An arginine on a helix of the phosphohistidine phosphatase SixA is the most distinctive residue of this target site, offering a binder a positive charge, hydrogen bond donors and a long side chain to lie against. The binder is an 86-residue miniprotein that meets SixA with the face of a beta sheet. Every structure and outcome here is computed, and none rests on a binding measurement.

Target sequence: MHELILLRHAEAQPATSGANDQNRRLSGRGEQEAKAAGKWLASHGVKVDRVLCSPSERTRATAELALNAYGKAPATEFADDIYEATPGELLALLDQYGDAGTVMLVGHNPGIERLVALLVEGRSDEFRGMPPAGLAVLHLNGTLEPGNARLDAFWSP

Starting binder: GIKISVSEENDEHLPNPELTAFVEVIYYSEAEENKEEVVKEIEEILKPIFKELKKEGYEAVIVDIILFSKSEGRVFGVVEEKISLN

Here is the predicted structure of the unmutated complex.
Amino acid sequence: MHELILLRHAEAQPATSGANDQNRRLSGRGEQEAKAAGKWLASHGVKVDRVLCSPSERTRATAELALNAYGKAPATEFADDIYEATPGELLALLDQYGDAGTVMLVGHNPGIERLVALLVEGRSDEFRGMPPAGLAVLHLNGTLEPGNARLDAFWSP
Amino acid sequence: GIKISVSEENDEHLPNPELTAFVEVIYYSEAEENKEEVVKEIEEILKPIFKELKKEGYEAVIVDIILFSKSEGRVFGVVEEKISLN
Repeated sequence: MHELILLRHAEAQPATSGANDQNRRLSGRGEQEAKAAGKWLASHGVKVDRVLCSPSERTRATAELALNAYGKAPATEFADDIYEATPGELLALLDQYGDAGTVMLVGHNPGIERLVALLVEGRSDEFRGMPPAGLAVLHLNGTLEPGNARLDAFWSP
Repeated sequence: GIKISVSEENDEHLPNPELTAFVEVIYYSEAEENKEEVVKEIEEILKPIFKELKKEGYEAVIVDIILFSKSEGRVFGVVEEKISLN
């Protein structure tokens, strides 16, 4: 793995007491945010080889809308382990995809923003935060060792 | 070597009266070691940290332990737990 793209799901509807959180849908604004993320990937010539996506409605919808706007259909896998994952759990998952060139992971905060900080700064508390549909492009030095990534781009709607 | 960091854990999506700390442990070794033995040692190191966090008013801790092998360039263990301090 030489490049990792971390995408936080776009704006979702408010949480509803008693409802299954995994079924929360994107807002109308969130749908536009997801499309904008995909357009950004396309316009910057990013080549995504594999997508790992949390199975929740808001992450699936974000990935679907982004990839449609991106204009390509890389192989997409849904991984239950991304939902509510800590940065350590995300890192362990990503370690299984060492042979992939560019991986995009679509997930949730605080895990996503912490993972950016962990990989770039070596500790999860050194990052400014990732807004909805926020997107980080990380260059890897042939390793997922904390503190060894370079943040090549950060974009948000 | 071992690196330990502590920060606040806030749920951005819900009002939350519970104050939760986030404790990250990164254990670096040259080669893989026995996961259970390393985690047990880390848990002993964390006990006084949890006591201090309780004194500071935290009600819970999320612990994220990452065991990393430098020679193999990979994670060889991860432990995630949510622990009540009450």

At the start, the target's Arg114 forms a backbone hydrogen bond with binder Glu8 and a salt bridge with binder Glu9, and lies against binder Phe22. The binder's Asp64 hydrogen bonds to the target's Thr86 and Gly88, and its Glu24 to the target's Ser124. Other sheet residues cover the target's Leu91, Leu118 and the loop from Leu144 to Pro146. Each variant is compared with the reference, the best design so far, which is initially the starting binder.

Aspartate in place of binder Glu8, together with threonine in place of Asp64, is predicted to be damaging. Position 8, on the first strand, loses its hydrogen bond to target Arg114. Position 64, on the third, loses those to target Thr86 and the Gly88 backbone. The binder shifts, and its Phe22 leaves target Pro87 and Arg114. Contacts formed elsewhere apparently do not compensate, though neither swap can be blamed alone.

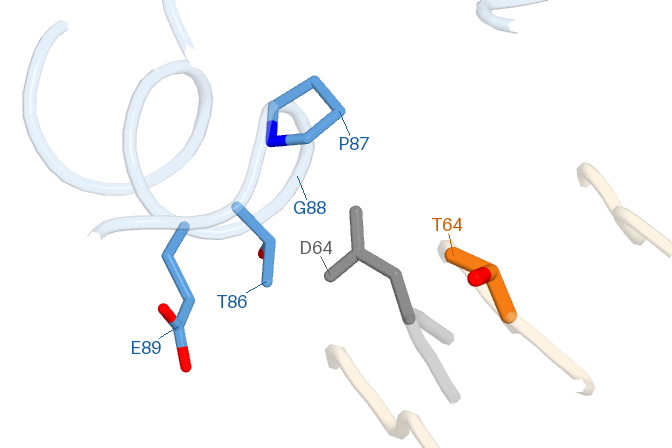
Threonine (orange) in place of binder Asp64 (gray), with target Thr86, Pro87, Gly88 and Glu89 in blue. These views use one predicted model apiece and draw its polar contacts as dashes; the description keeps to bonds found in a majority of the models.

With phenylalanine in place of binder Glu9 and leucine in place of Asp64, predicted binding is much weaker. Phe9, in a loop, only grazes target Arg114, where glutamate makes a salt bridge. Leucine resembles aspartate in shape, but its side chain cannot hydrogen bond, and it hardly engages target Thr86. Both swaps give up polar contacts for little nonpolar contact, which probably accounts for their joint cost.

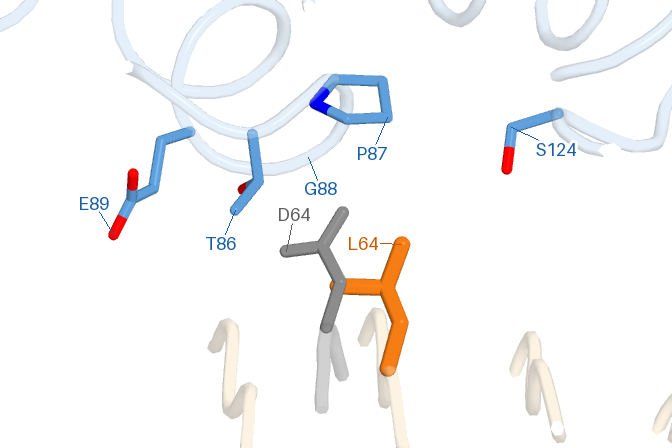
Leucine in place of binder Asp64, with target Thr86 through Glu89 and Ser124.

A variant with aspartate in place of binder Glu24 and arginine in place of Phe68 is expected to be a far weaker binder. In the reference, Glu24 reaches from the second strand to target Ser124, and Phe68 on the third rests against target Leu144 and Glu145. The variant cannot be placed reliably on the target, so its contacts are unknown. A shorter acid might fall short of the serine, and arginine might suit the leucine poorly, but both ideas are conjecture.

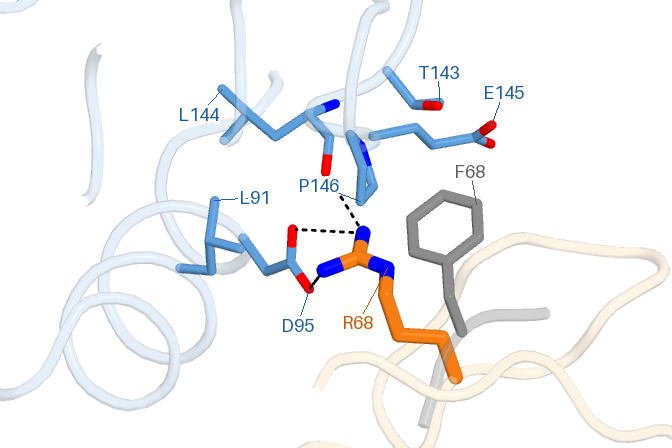
Arginine in place of binder Phe68, with target Leu91, Asp95 and Thr143 through Pro146.

On its own, arginine in place of binder Asp64 is predicted to be damaging. It still lies against target Thr86, but loses the aspartate's hydrogen bonds and brings a positive charge close to target Arg114. Binder Phe22 also comes away from target Pro87 and Arg114. Repulsion between the arginines is a plausible contributor.

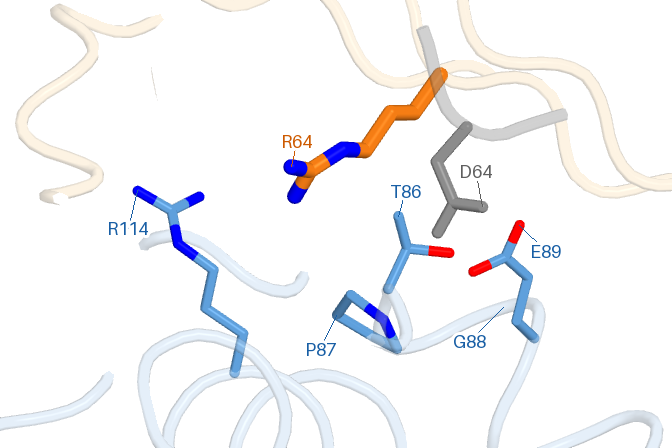
Arginine in place of binder Asp64, with target Thr86 through Glu89 and Arg114.

Tryptophan in place of binder Phe68 is predicted to be advantageous. The larger ring keeps the contacts with target Leu144 and Glu145 and extends to Pro146. Proline rings sit well against aromatic faces, so fuller coverage of this target loop is the likely benefit. This variant becomes the reference.

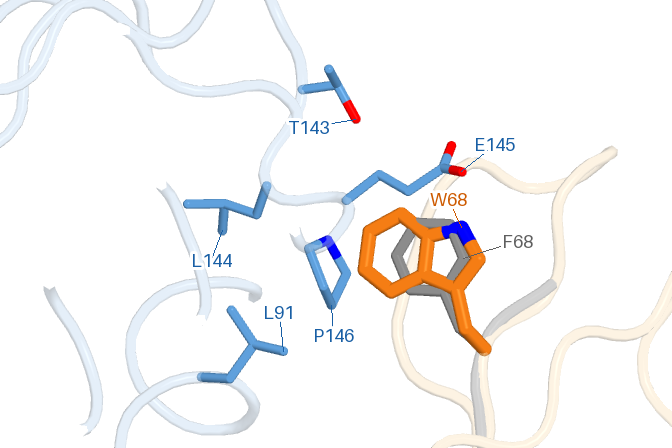
Tryptophan in place of binder Phe68, with target Leu91 and Thr143 through Pro146.

Isoleucine in place of binder Glu24, paired with tyrosine in place of Lys70, gives weaker predicted binding. Ile24 touches target Pro87 but cannot reproduce the hydrogen bonds to the side chain and backbone of target Ser124. Tyr70, in a loop, leans on target Glu145 without the lysine's salt bridge. Binder Glu9 also loses its bridge to target Arg114. The added nonpolar contact seems a poor exchange, although the two swaps cannot be separated.

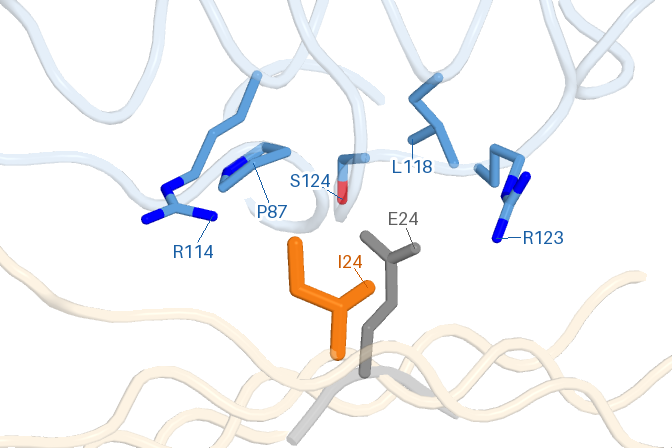
Isoleucine in place of binder Glu24, with target Pro87, Arg114, Leu118, Arg123 and Ser124.

Aspartate in place of binder Asn10 is predicted to be tolerated, with little change. This loop asparagine only brushes target Pro110, Glu113 and Arg114. Despite its complementary charge, the aspartate does no more than brush that arginine, and the swap is not kept.

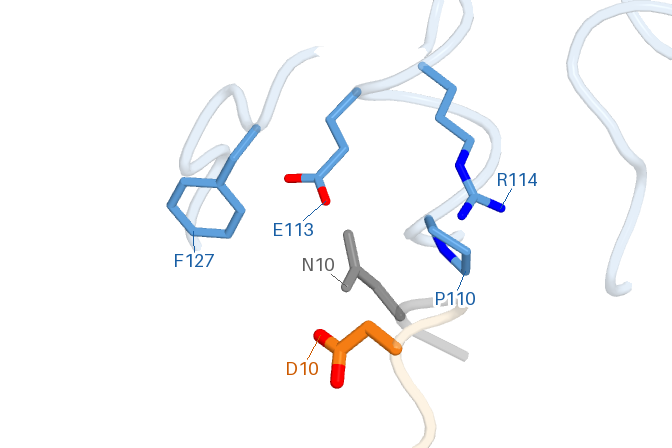
Aspartate in place of binder Asn10, with target Pro110, Glu113, Arg114 and Phe127.

With asparagine in place of binder His13, predicted binding is about the same. Either side chain sits in a loop at the fringe of the interface, making only glancing contact with target Asp21, Arg24 and Arg58, so there seems little to lose. The reference retains histidine.

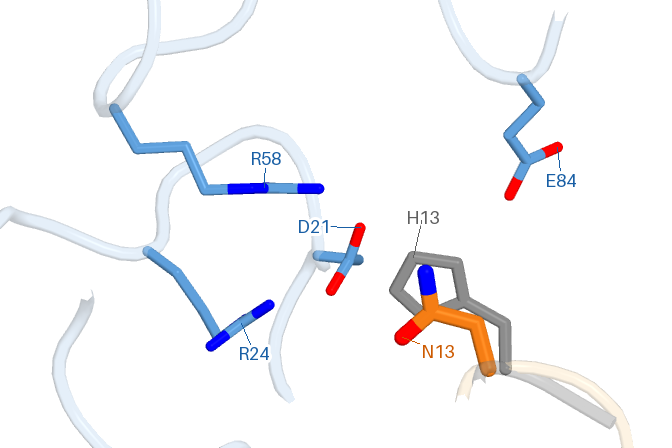
Asparagine in place of binder His13, with target Asp21, Arg24, Arg58 and Glu84.

Lysine in place of binder Glu44 is predicted to be tolerated, bringing no clear gain or loss. The position lies on the binder's helix, and neither residue has a lasting contact with the target. The salt bridge from binder Lys70 to target Glu145 disappears, which suggests that it is dispensable. The reference is unchanged.

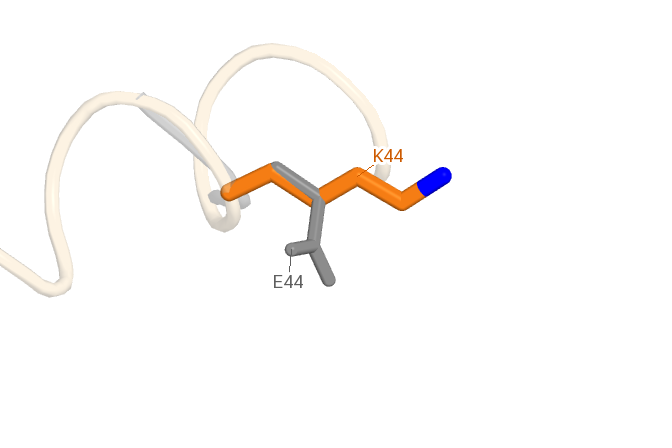
Lysine in place of binder Glu44, with no target residue near enough to show.

Histidine in place of binder Asp64 leaves predicted binding essentially level. The ring stays against target Thr86, but the aspartate's hydrogen bonds go, as do the contacts of binder Glu8 and Phe22 with target Arg114. Meanwhile binder Ile66, Arg74 and Val75 gain contacts with target Leu118, Asp95 and Ala92, respectively. These may offset the losses, so the hydrogen bonds at position 64 do not appear essential. The reference keeps aspartate.

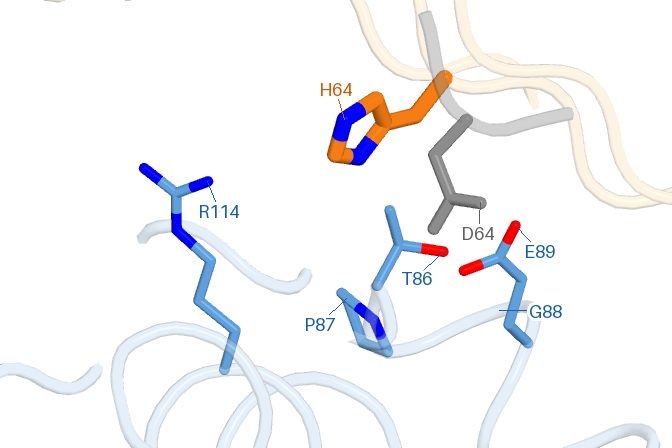
Histidine in place of binder Asp64, with target Thr86 through Glu89 and Arg114.

A variant carrying lysine in place of binder Asn10 and glycine in place of Asp64 is expected to be a weaker binder. Neither new residue holds a contact with the target, and binder Lys70 parts from target Glu145. Glycine leaves no side chain against target Thr86 and generally destabilizes strands, while lysine may be unwelcome near target Arg114. Either swap could contribute.

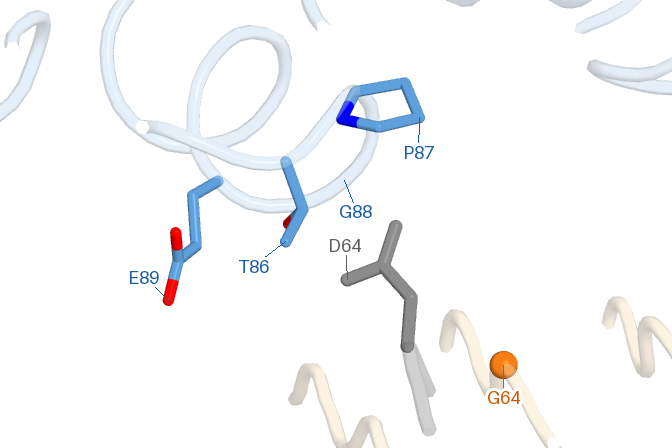
Glycine in place of binder Asp64, with target Thr86 through Glu89.

Proline in place of binder Glu32, combined with isoleucine in place of Val75, is predicted to be advantageous. Loop position 32 has no stable target contact before or after. On the fourth strand, Val75 meets only target Leu91, whereas the longer isoleucine also reaches Ala92 and Asp95 on the same helix. Binder Ile66 gains contact with target Leu118, and binder Arg74 forms a salt bridge with target Asp95. The contacts point to a better fit around Ile75, but proline could also help by stiffening its loop. Both swaps pass into the reference.

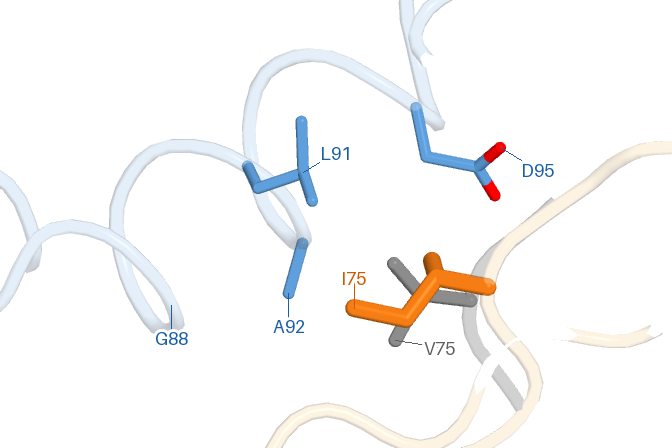
Isoleucine in place of binder Val75, with target Gly88, Leu91, Ala92 and Asp95.

With serine in place of binder Glu9, predicted binding is stronger. The salt bridge to target Arg114 is lost and the serine scarcely meets the target, so its own contacts do not explain the result. Nearby, however, binder Ser7 gains a hydrogen bond to target Arg114, while binder Ser5 and Asn10 settle against target Asp125 and Phe127, respectively. A small residue may let the first strand and its loop seat more closely. This variant is now the reference.

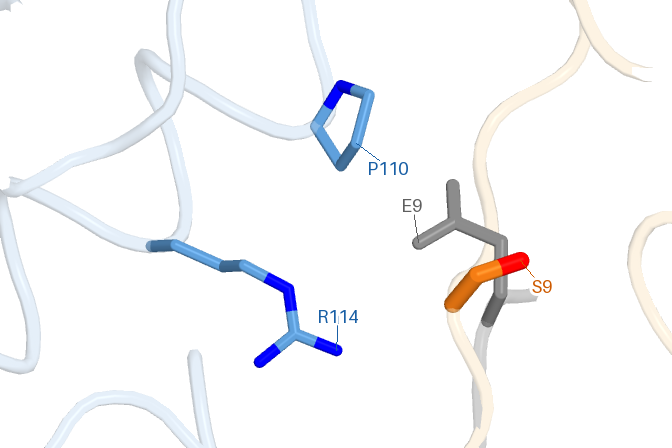
Serine in place of binder Glu9, with target Pro110 and Arg114.

Asparagine in place of binder Phe22, along with leucine in place of Glu24, is predicted to be severely damaging. The reference's phenyl ring spans target Thr86, Pro87 and Arg114, and the small polar asparagine retains only the arginine. Leucine forfeits the hydrogen bonds to target Ser124 and merely skims its surroundings. The second strand thus loses both aromatic coverage and polar pairing, and the share due to each is unknown.

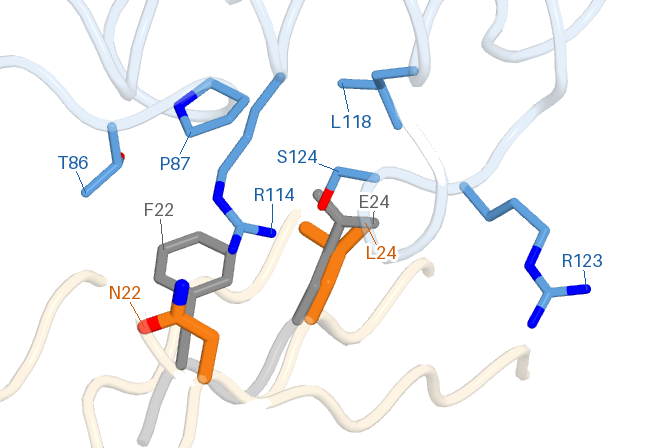
Asparagine in place of binder Phe22 and leucine in place of Glu24, with target Thr86, Pro87, Arg114, Leu118 and Ser124.

Aspartate in place of binder Ile66 makes predicted binding much weaker. From the third strand, isoleucine covers target Gly88 and Leu118, which aspartate hardly reaches. Binder Ile75 also loses target Leu91, and new contacts from binder Glu12 to the target's Arg8 and His9 do not rescue the variant. The likely cause is a charge set against a nonpolar patch, where it would shed water without finding a partner.

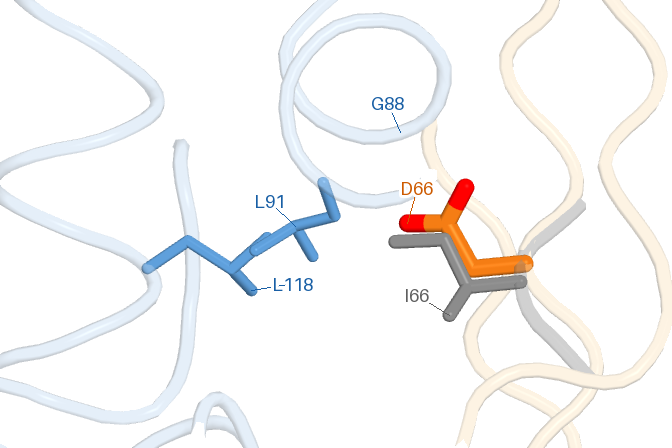
Aspartate in place of binder Ile66, with target Gly88, Leu91 and Leu118.

With aspartate in place of binder Asn10 and alanine in place of Ile75, the design is expected to be a weaker binder. Alanine appears too short for target Leu91, Ala92 and Asp95, and binder Ile66 trades target Leu118 for Leu91. The earlier tolerance of Asp10 casts suspicion on the alanine. In this reference, though, Asn10 rests on target Phe127 and aspartate loses that contact, so both swaps may matter.

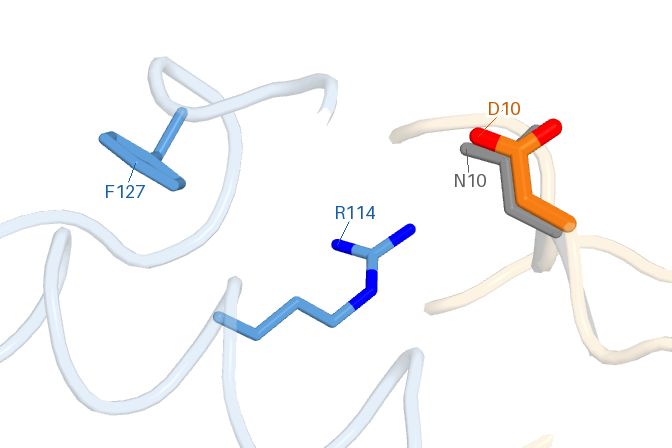
Aspartate in place of binder Asn10, with target Arg114 and Phe127.

The best design overall carries serine in place of Glu9, proline in place of Glu32, tryptophan in place of Phe68 and isoleucine in place of Val75. Its predicted binding is far stronger than that of the start, and its interface is modelled with confidence.

Final binder: GIKISVSESNDEHLPNPELTAFVEVIYYSEAPENKEEVVKEIEEILKPIFKELKKEGYEAVIVDIILWSKSEGRIFGVVEEKISLN

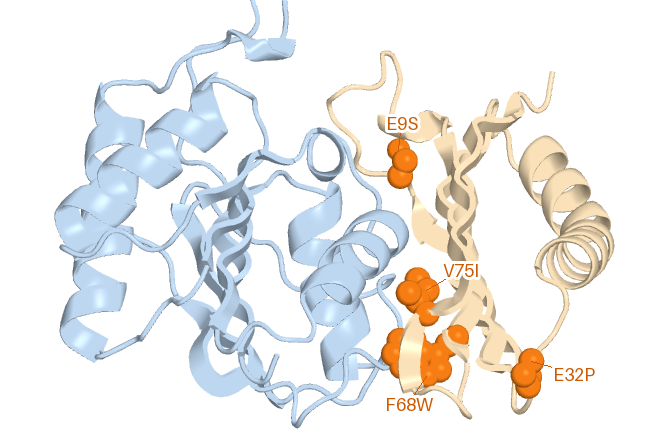
The whole final complex, with the target in pale blue, the binder in pale orange and the side chains that differ from the start as orange spheres.

Against SixA, the predictions favor a sheet whose nonpolar side chains are large enough to cover the site. That means isoleucine at binder position 66 over target Gly88 and Leu118, and a broad aromatic at 68 against target Leu144 through Pro146. Paired swaps also support isoleucine at 75 along the target's Leu91 helix, and phenylalanine at 22 across target Thr86, Pro87 and Arg114.

Among the binder's polar positions, the predictions favor glutamate at 24 for target Ser124, again judging from paired swaps, and aspartate at 64 for target Thr86 and Gly88, with histidine tolerated. Serine is preferred to glutamate at 9, leaving binder Ser7 and Glu8 to hydrogen bond with target Arg114. They disfavor an acid at 66, arginine at 64, and combinations that shrink the side chain at 22 or 75 or replace the acid at 24 or 64 with a nonpolar residue.